Designing an antibody Fv against a putative pterin-4-alpha-carbinolamine dehydratase

The target, a putative pterin-4-alpha-carbinolamine dehydratase from Flavobacteriaceae: MEKLSSKQIKDQMSSLEGWEFVNDGIETSFEFKNFKEAFTVMTRIAFECEAQNHHPEWSNVYNSLNIRLSTHDAKGVTEKDFTLARSIEKIIESE

The starting Fv: VH: EVQLLESGGDLIQPGGSLRLSCAASGVIFRKGSNSWVRQAPGKGLEWVSIINRTGYTSYADSVKGRFTISRDNSKNTLYLQMHSLRAEDTAVYYCARLTPRFAMYVWGKGTTVTVSS VL: DIVMTQSPSFLSASVGDRVTITCRASQGITKNFAWYQQKPGKAPKLLIQAASTLASGVPSRFSGSGSGTEFTLTISSLQPEDFATYYCQQASYYNGTFGQGTKVEIK

The predicted pose of the binder on its target:
């Protein structure tokens, strides 16, 4: 999977308002009502990660979820990262 | 290209209720976060409330229990429902769109609420 | 609530001067921190987000720095159009709060 160029990343980011390109990865954060809601959403995301065979660096503290996507083999951001980001956003919208 | 337009500001008596609206163009409200910020005449900025893209809301202590932020995604409109209004709620109320770092990169022109006998 | 305290509250300087405004948080905060400029009769304008990232269209004479409890806005060479009030804001997920403002006058 080829590392995307800065222009390709900028174009893809235009449809992902809640995400930022940082240090060769894309990042976002979510705040939920409580831990139960955060964990429920993380569980739904985890099943999608397994389906795509692509996994985030993420952390959760109480109701806060931070997510970072990158492709280690490419040492940067690839289309896999954006595909998973779009799936994550769909999960959030279905809440 | 993103534009926000507030409406619903009025002169109202203490104890009254008012609903402010913020219409958006160039963005889809549910895909990001929005805030209300107010500024009393001659005073600084005071954050009022936020609604994020998960629907989570938060309020300043000064308005908690009296104000409710909401959005209607089908109308792409943000609301601030205000109850039990007090003289200190007199201000220009701004609607703002937030970046992922919760910075307010687009502001409306504001709508004026005056609470006076 | 996190209290944001700006220093100074009022500042008078000459065109060309280097101006520094400091904002201190009552407790440690993230780099979700912003600076705004407001001219009389107008809505505020974003200058800096994420403590140091310059917003689109903002002149490069503006810069921001800091972390933890102390953040700084610097204007490297003050211009006549920089007459305004400046606000800091911590922008945590739950409780956004503004500093009290710093009014900058040009001598």

Binder residues carry H: or L: for the heavy or light chain, and target residues have no prefix. Numbering is sequential along each chain. The structures are modeled, so every effect on binding is a prediction rather than a measurement.

The site is rich in acidic side chains. It spans strand residues Glu20 and Glu27 through Glu31, loop residues including Glu17, Gly18, Phe32 and Lys33, and the helical Glu89 and Glu93. At the start, H:Arg53, H:Arg97 and H:Arg101 form salt bridges with Glu89, Glu17 and Glu20, respectively, while H:Thr54 and H:Tyr56 lie against Phe32 and its neighbors.

What does L:Y93G do in CDR-L3? Computed binding goes up, and this candidate becomes the running best. The tyrosine rests against Glu31, whereas glycine hardly reaches it. Less contact does not itself explain a gain, though removing the ring may ease crowding or let the loop settle differently.

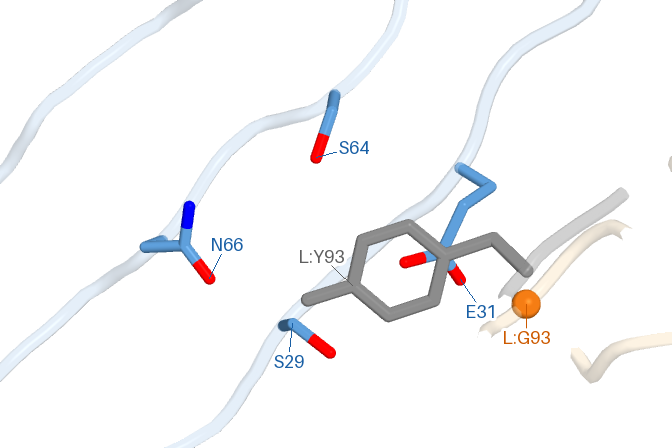
L:Y93G is shown near Ser29, Glu31, Ser64 and Asn66, with the old side chain gray, the new one orange and target residues blue. Throughout, dashed lines are the polar contacts of just the one model drawn; the text counts only contacts that most of the models share.

How does H:T54L + H:L98V + L:G93P compare? It scores about level with the running best and is not kept. In CDR-H2, leucine retains threonine's contact with Phe32 but has no hydroxyl to bond with the Glu31 backbone. H:Val98 loses a faint contact with Glu17, and L:Pro93 settles against Glu31. Elsewhere, H:Ile28 and H:Tyr56 gain hydrogen bonds while H:Arg97 loses its salt bridge, so gains and losses may cancel.

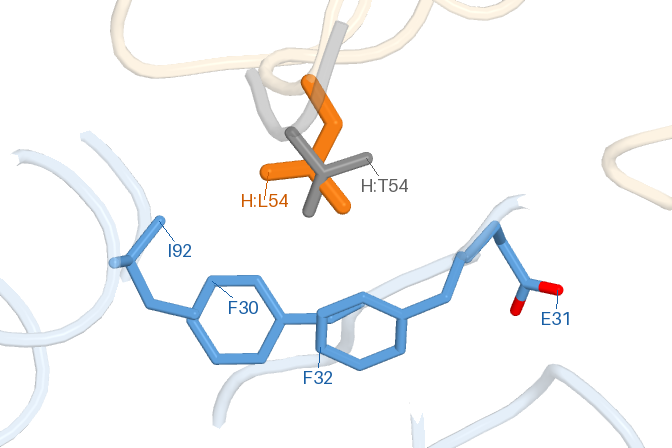
H:T54L is shown with Phe30, Glu31, Phe32 and Ile92.

What comes of H:L98F + L:Q49K + L:Y94F? The candidate is inferior by the score and is dropped. H:Phe98 has no lasting contact with the target, nor does either residue at framework position L:49. L:Phe94 lies against Glu31 as the tyrosine does. H:Lys31 even gains a salt bridge to Glu93, so the contacts leave the decline unexplained.

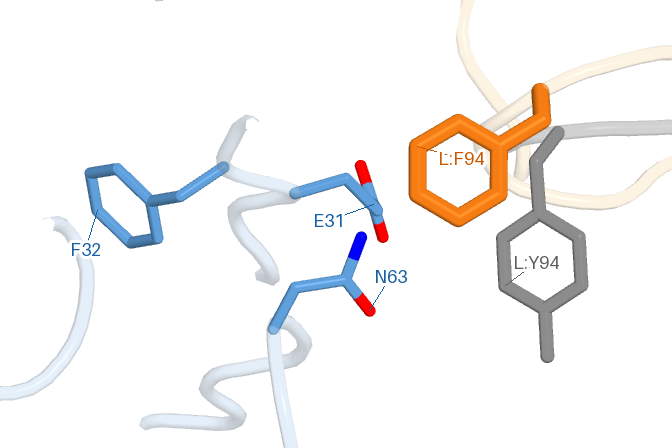
L:Y94F is shown with Glu31, Phe32 and Asn63.

What happens with H:P100K in CDR-H3? Computed binding goes down, so proline stays. Lysine trades proline's packing against Gly18 and Glu20 for a salt bridge to Glu20, but neighboring H:Arg101 loses its own bridge to that residue. The new charge seems to compete for a partner already taken.

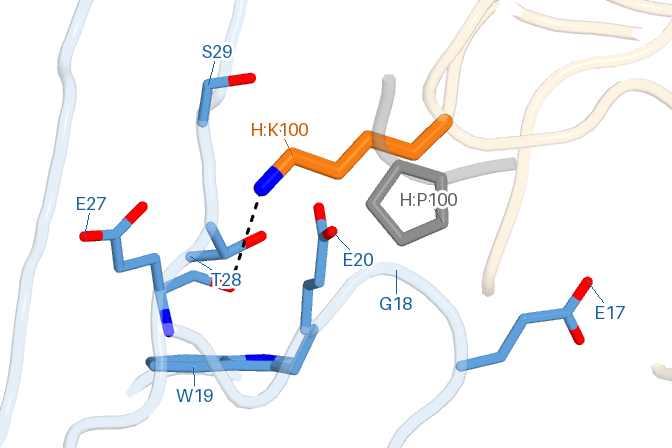
H:P100K is shown with Gly18, Trp19, Glu20 and nearby target residues.

And H:L98F on its own? It scores below the running best and is set aside. Leucine at this CDR-H3 position grazes Glu17, while phenylalanine makes no stable contact. H:Tyr105 loses its hydrogen bond to Glu17, although H:Arg53 gains one to that residue's backbone. The bulky ring may disturb the loop, which could also contribute to the earlier decline involving this replacement.

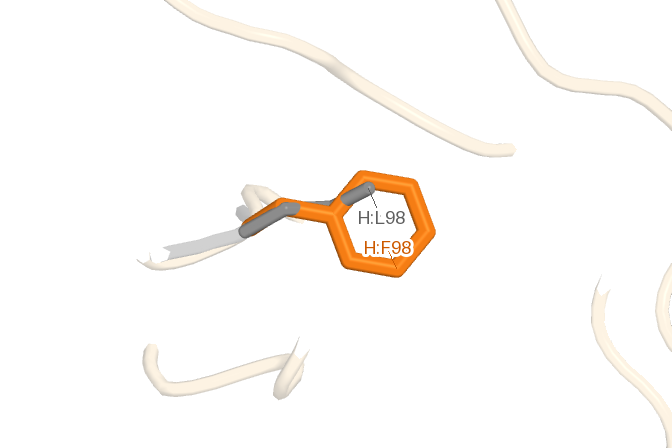
H:L98F is shown with no target residue close enough to draw.

How does H:N52H fare in CDR-H2? It is superior by the score and joins L:Y93G in the running best. Asparagine's hydrogen bond to the Glu31 backbone gives way to histidine packing against the same residue. A broad, polar ring may suit this spot better than the small amide.

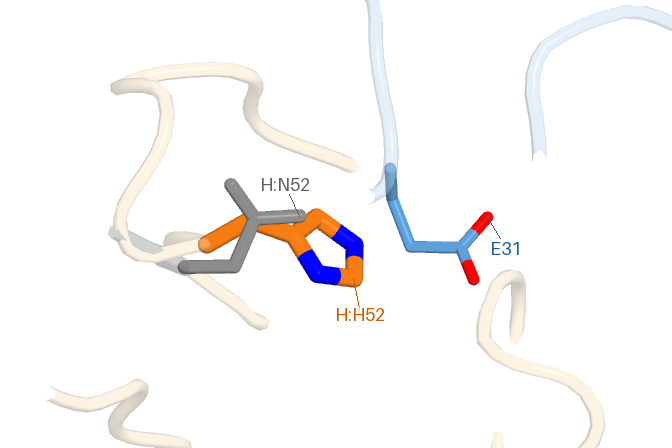
H:N52H is shown beside Glu31.

What is the effect of H:R30Q + H:K31R + H:R101F? Computed binding goes down, and none of these is kept. In CDR-H1, H:Gln30 loses the salt bridge to Glu93, but H:Arg31 picks one up and also leans on Glu17. In CDR-H3, H:Phe101 exchanges bridges to Glu20 and Glu27 for packing against Glu20 and Val22, and H:Tyr105 loses its bond to Glu17. Removing positive charge from an acidic site is a plausible cost, though no replacement is isolated.

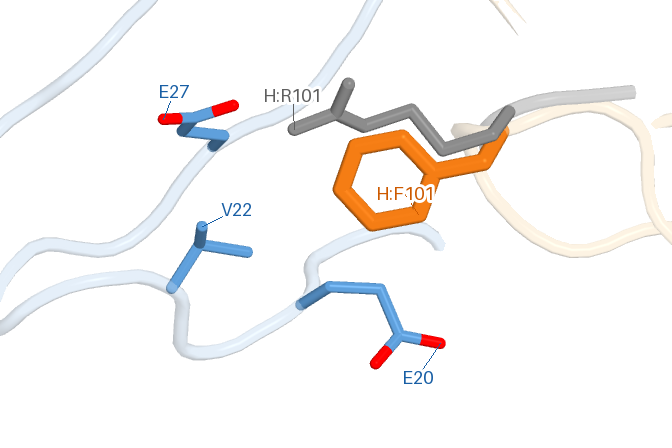
H:R101F is shown with Glu20, Val22 and Glu27.

Where does H:R53H + H:F102S + L:K31Y land? It scores far below the running best and is discarded. In the running best, H:Arg53 of CDR-H2 lies against Gly18 and Phe30, hydrogen-bonds to Thr28 and the Ser29 backbone, and pairs with Glu89. H:Phe102 rests on Glu31, and L:Lys31 has no regular partner. The candidate cannot be placed reliably on the target, so its contacts are unknown. Histidine, shorter and mostly neutral, probably cannot cover arginine's roles, but the other replacements may matter too.

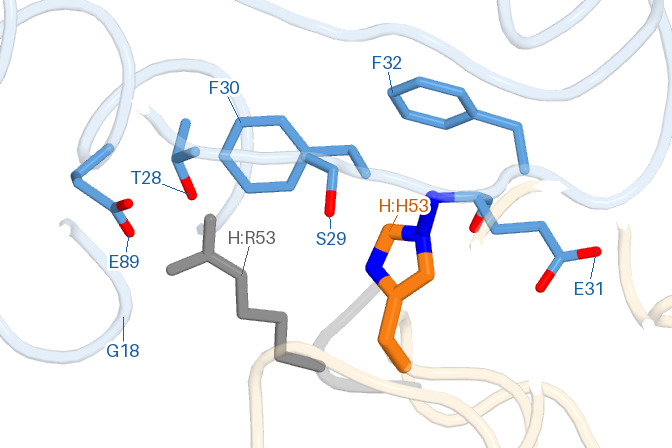
H:R53H is shown with target residues including Gly18, Thr28, Phe30 and Glu89.

What about H:R53Y + H:P100E + L:G93L? It is far inferior by the score, has no trustworthy binding geometry, and is rejected. Along with the arginine it removes H:Pro100, which sits against Gly18, Trp19 and Glu20 and bonds through its backbone to Ser29. Glutamate there may be repelled by Glu20, and L:Leu93 restores bulk near Glu31. These effects cannot be separated.

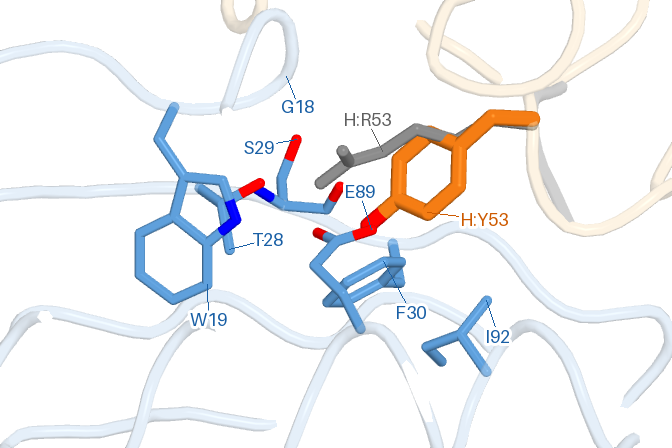
H:R53Y is laid onto the earlier design's pose, near Gly18, Thr28, Phe30 and Glu89.

How does H:T54L + H:R97Y + H:R101N perform? Computed binding goes down sharply, and the running best stands. H:Leu54 again keeps only Phe32. H:Tyr97 offers Glu17 a hydrogen bond in place of a salt bridge, and H:Asn101 merely brushes Glu27, losing the bridges to it and Glu20. CDR-H1 gains contact with Glu17, while H:Arg53 and H:Tyr56 lose some of their hold on the target. Since H:T54L also appears in a level candidate, losing the CDR-H3 arginines is the likelier cause, though unproven.

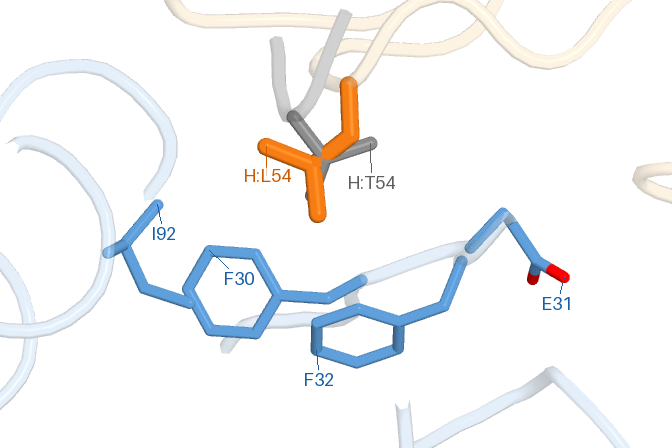
H:T54L is shown among Phe30, Glu31, Phe32 and Ile92.

What follows from H:I28T + H:G32Y + H:P100I? The candidate scores above the running best, and all three replacements carry forward. In CDR-H1, H:Thr28 hydrogen-bonds to Glu17 through both side chain and backbone, where isoleucine only grazes it. H:Tyr32 reaches Glu17 and Gly18, which glycine does not. H:Ile100 shifts the packing from Gly18 and Trp19 toward Glu27 and Thr28, keeps the Glu20 and Ser29 contacts, and adds a backbone bond to Glu20.

H:Lys31 also gains bridges to Glu89 and Glu93, while H:Arg97 loses its bridge to Glu17 and H:Arg53 loses its Gly18 packing and Ser29 bond. The fuller engagement of CDR-H1 may help outweigh those losses, but the credit belongs to the set.

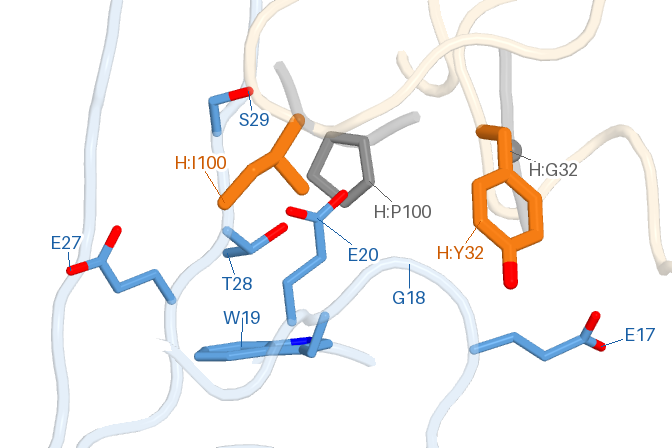
H:P100I and H:G32Y are shown with target residues including Glu17, Gly18, Glu20 and Glu27.

What does H:R53F do alone? It scores far below the running best, so arginine stays. No dependable pose emerges for the candidate. Phenylalanine could in principle pack against Phe30, but its ring cannot supply the hydrogen bonds to Thr28 and the Gly18 backbone or the salt bridge to Glu89. Losing this arginine may therefore be enough to explain the large drops with histidine and tyrosine as well.

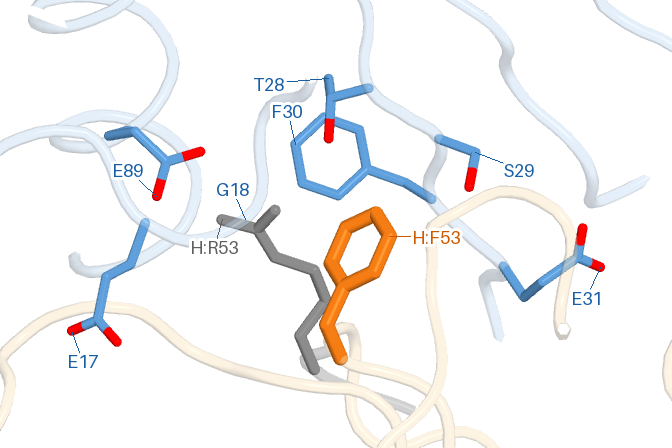
H:R53F is laid onto the earlier design's pose, near Gly18, Thr28, Phe30 and Glu89.

Does H:R30K make a difference in CDR-H1? Computed binding is essentially unchanged, and arginine is retained. Its salt bridge to Glu93 dwindles to a glancing contact with lysine. The cost may be small because the charge remains and H:Lys31 also pairs with Glu93.

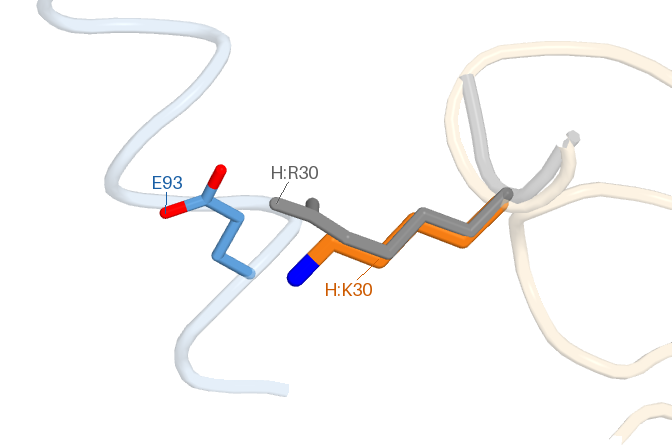
H:R30K is shown beside Glu93.

How does H:F29L + H:S33N + H:S58N turn out? It is superior by the score and becomes the running best. Neither H:29 in CDR-H1 nor H:58 in CDR-H2 holds the target before or after, and H:Asn33 adds only a faint touch on Glu31. H:Tyr32 gains a hydrogen bond to Glu17, which suggests a subtle repositioning of CDR-H1, although no single replacement can be credited.

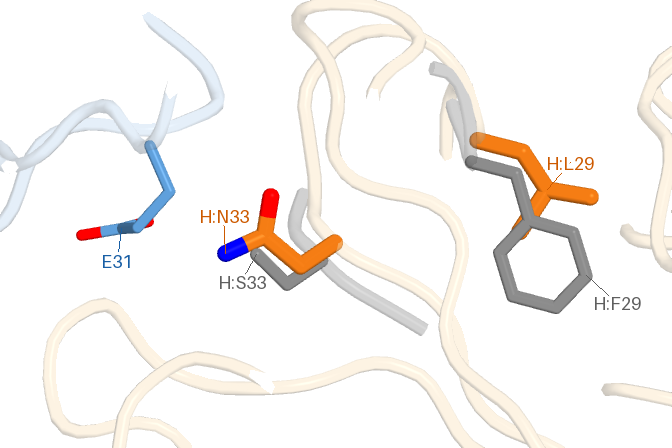
H:S33N and H:F29L are shown with Glu31.

What does H:F102R change in CDR-H3? It scores about the same as the running best and is not adopted. Phenylalanine's packing against Glu31 becomes a salt bridge to it. The cost of drawing the charged groups out of water may offset their attraction.

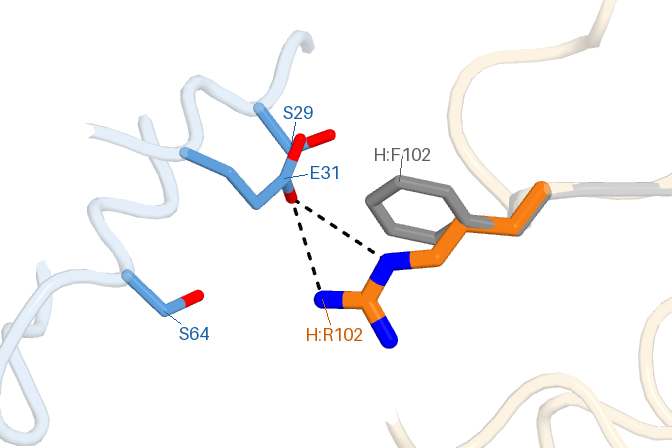
H:F102R is shown with Ser29, Glu31 and Ser64.

The overall best carries H:I28T + H:F29L + H:G32Y + H:S33N + H:N52H + H:S58N + H:P100I + L:Y93G. It scores far above the start, and its interface is predicted with confidence.

Its sequence: VH: EVQLLESGGDLIQPGGSLRLSCAASGVTLRKYNNSWVRQAPGKGLEWVSIIHRTGYTNYADSVKGRFTISRDNSKNTLYLQMHSLRAEDTAVYYCARLTIRFAMYVWGKGTTVTVSS VL: DIVMTQSPSFLSASVGDRVTITCRASQGITKNFAWYQQKPGKAPKLLIQAASTLASGVPSRFSGSGSGTEFTLTISSLQPEDFATYYCQQASGYNGTFGQGTKVEIK

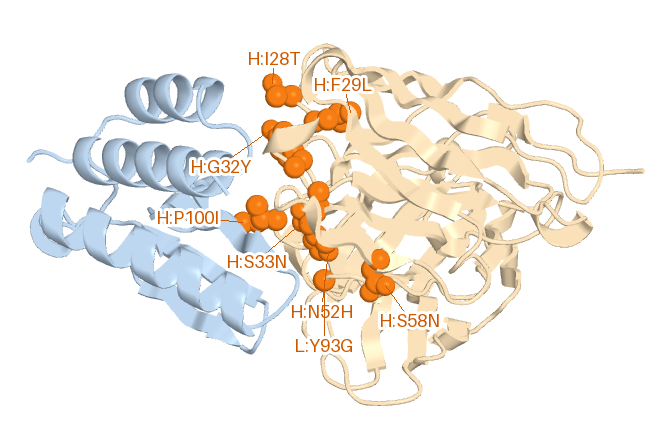
The whole final complex is shown with the target pale blue, the binder pale orange and side chains that differ from the start as orange spheres.

What does this target want from a binder? The predictions favor a heavy-chain interface that puts positive side chains beside the target's glutamates. The clearest need is H:Arg53, which combines a bridge to Glu89 with hydrogen bonds and packing. H:Lys31 pairs with Glu89 and Glu93, and H:Arg101 with Glu27. H:30 accepts arginine or lysine, and H:102 phenylalanine or arginine.

Around these charges, the favored design has the hydroxyl-bearing H:Thr28 and H:Tyr32 at Glu17, the branched H:Ile100 across the strands, H:His52 and H:Thr54 at Glu31, and the aromatic H:Tyr56 against Phe32 and Lys33. Several of these choices are supported only in combination, whereas histidine at H:52 and glycine at L:93 each raise computed binding alone. The predictions argue against rings at H:53, phenylalanine at H:98, a competing lysine at H:100, and combinations that strip arginines from CDR-H3.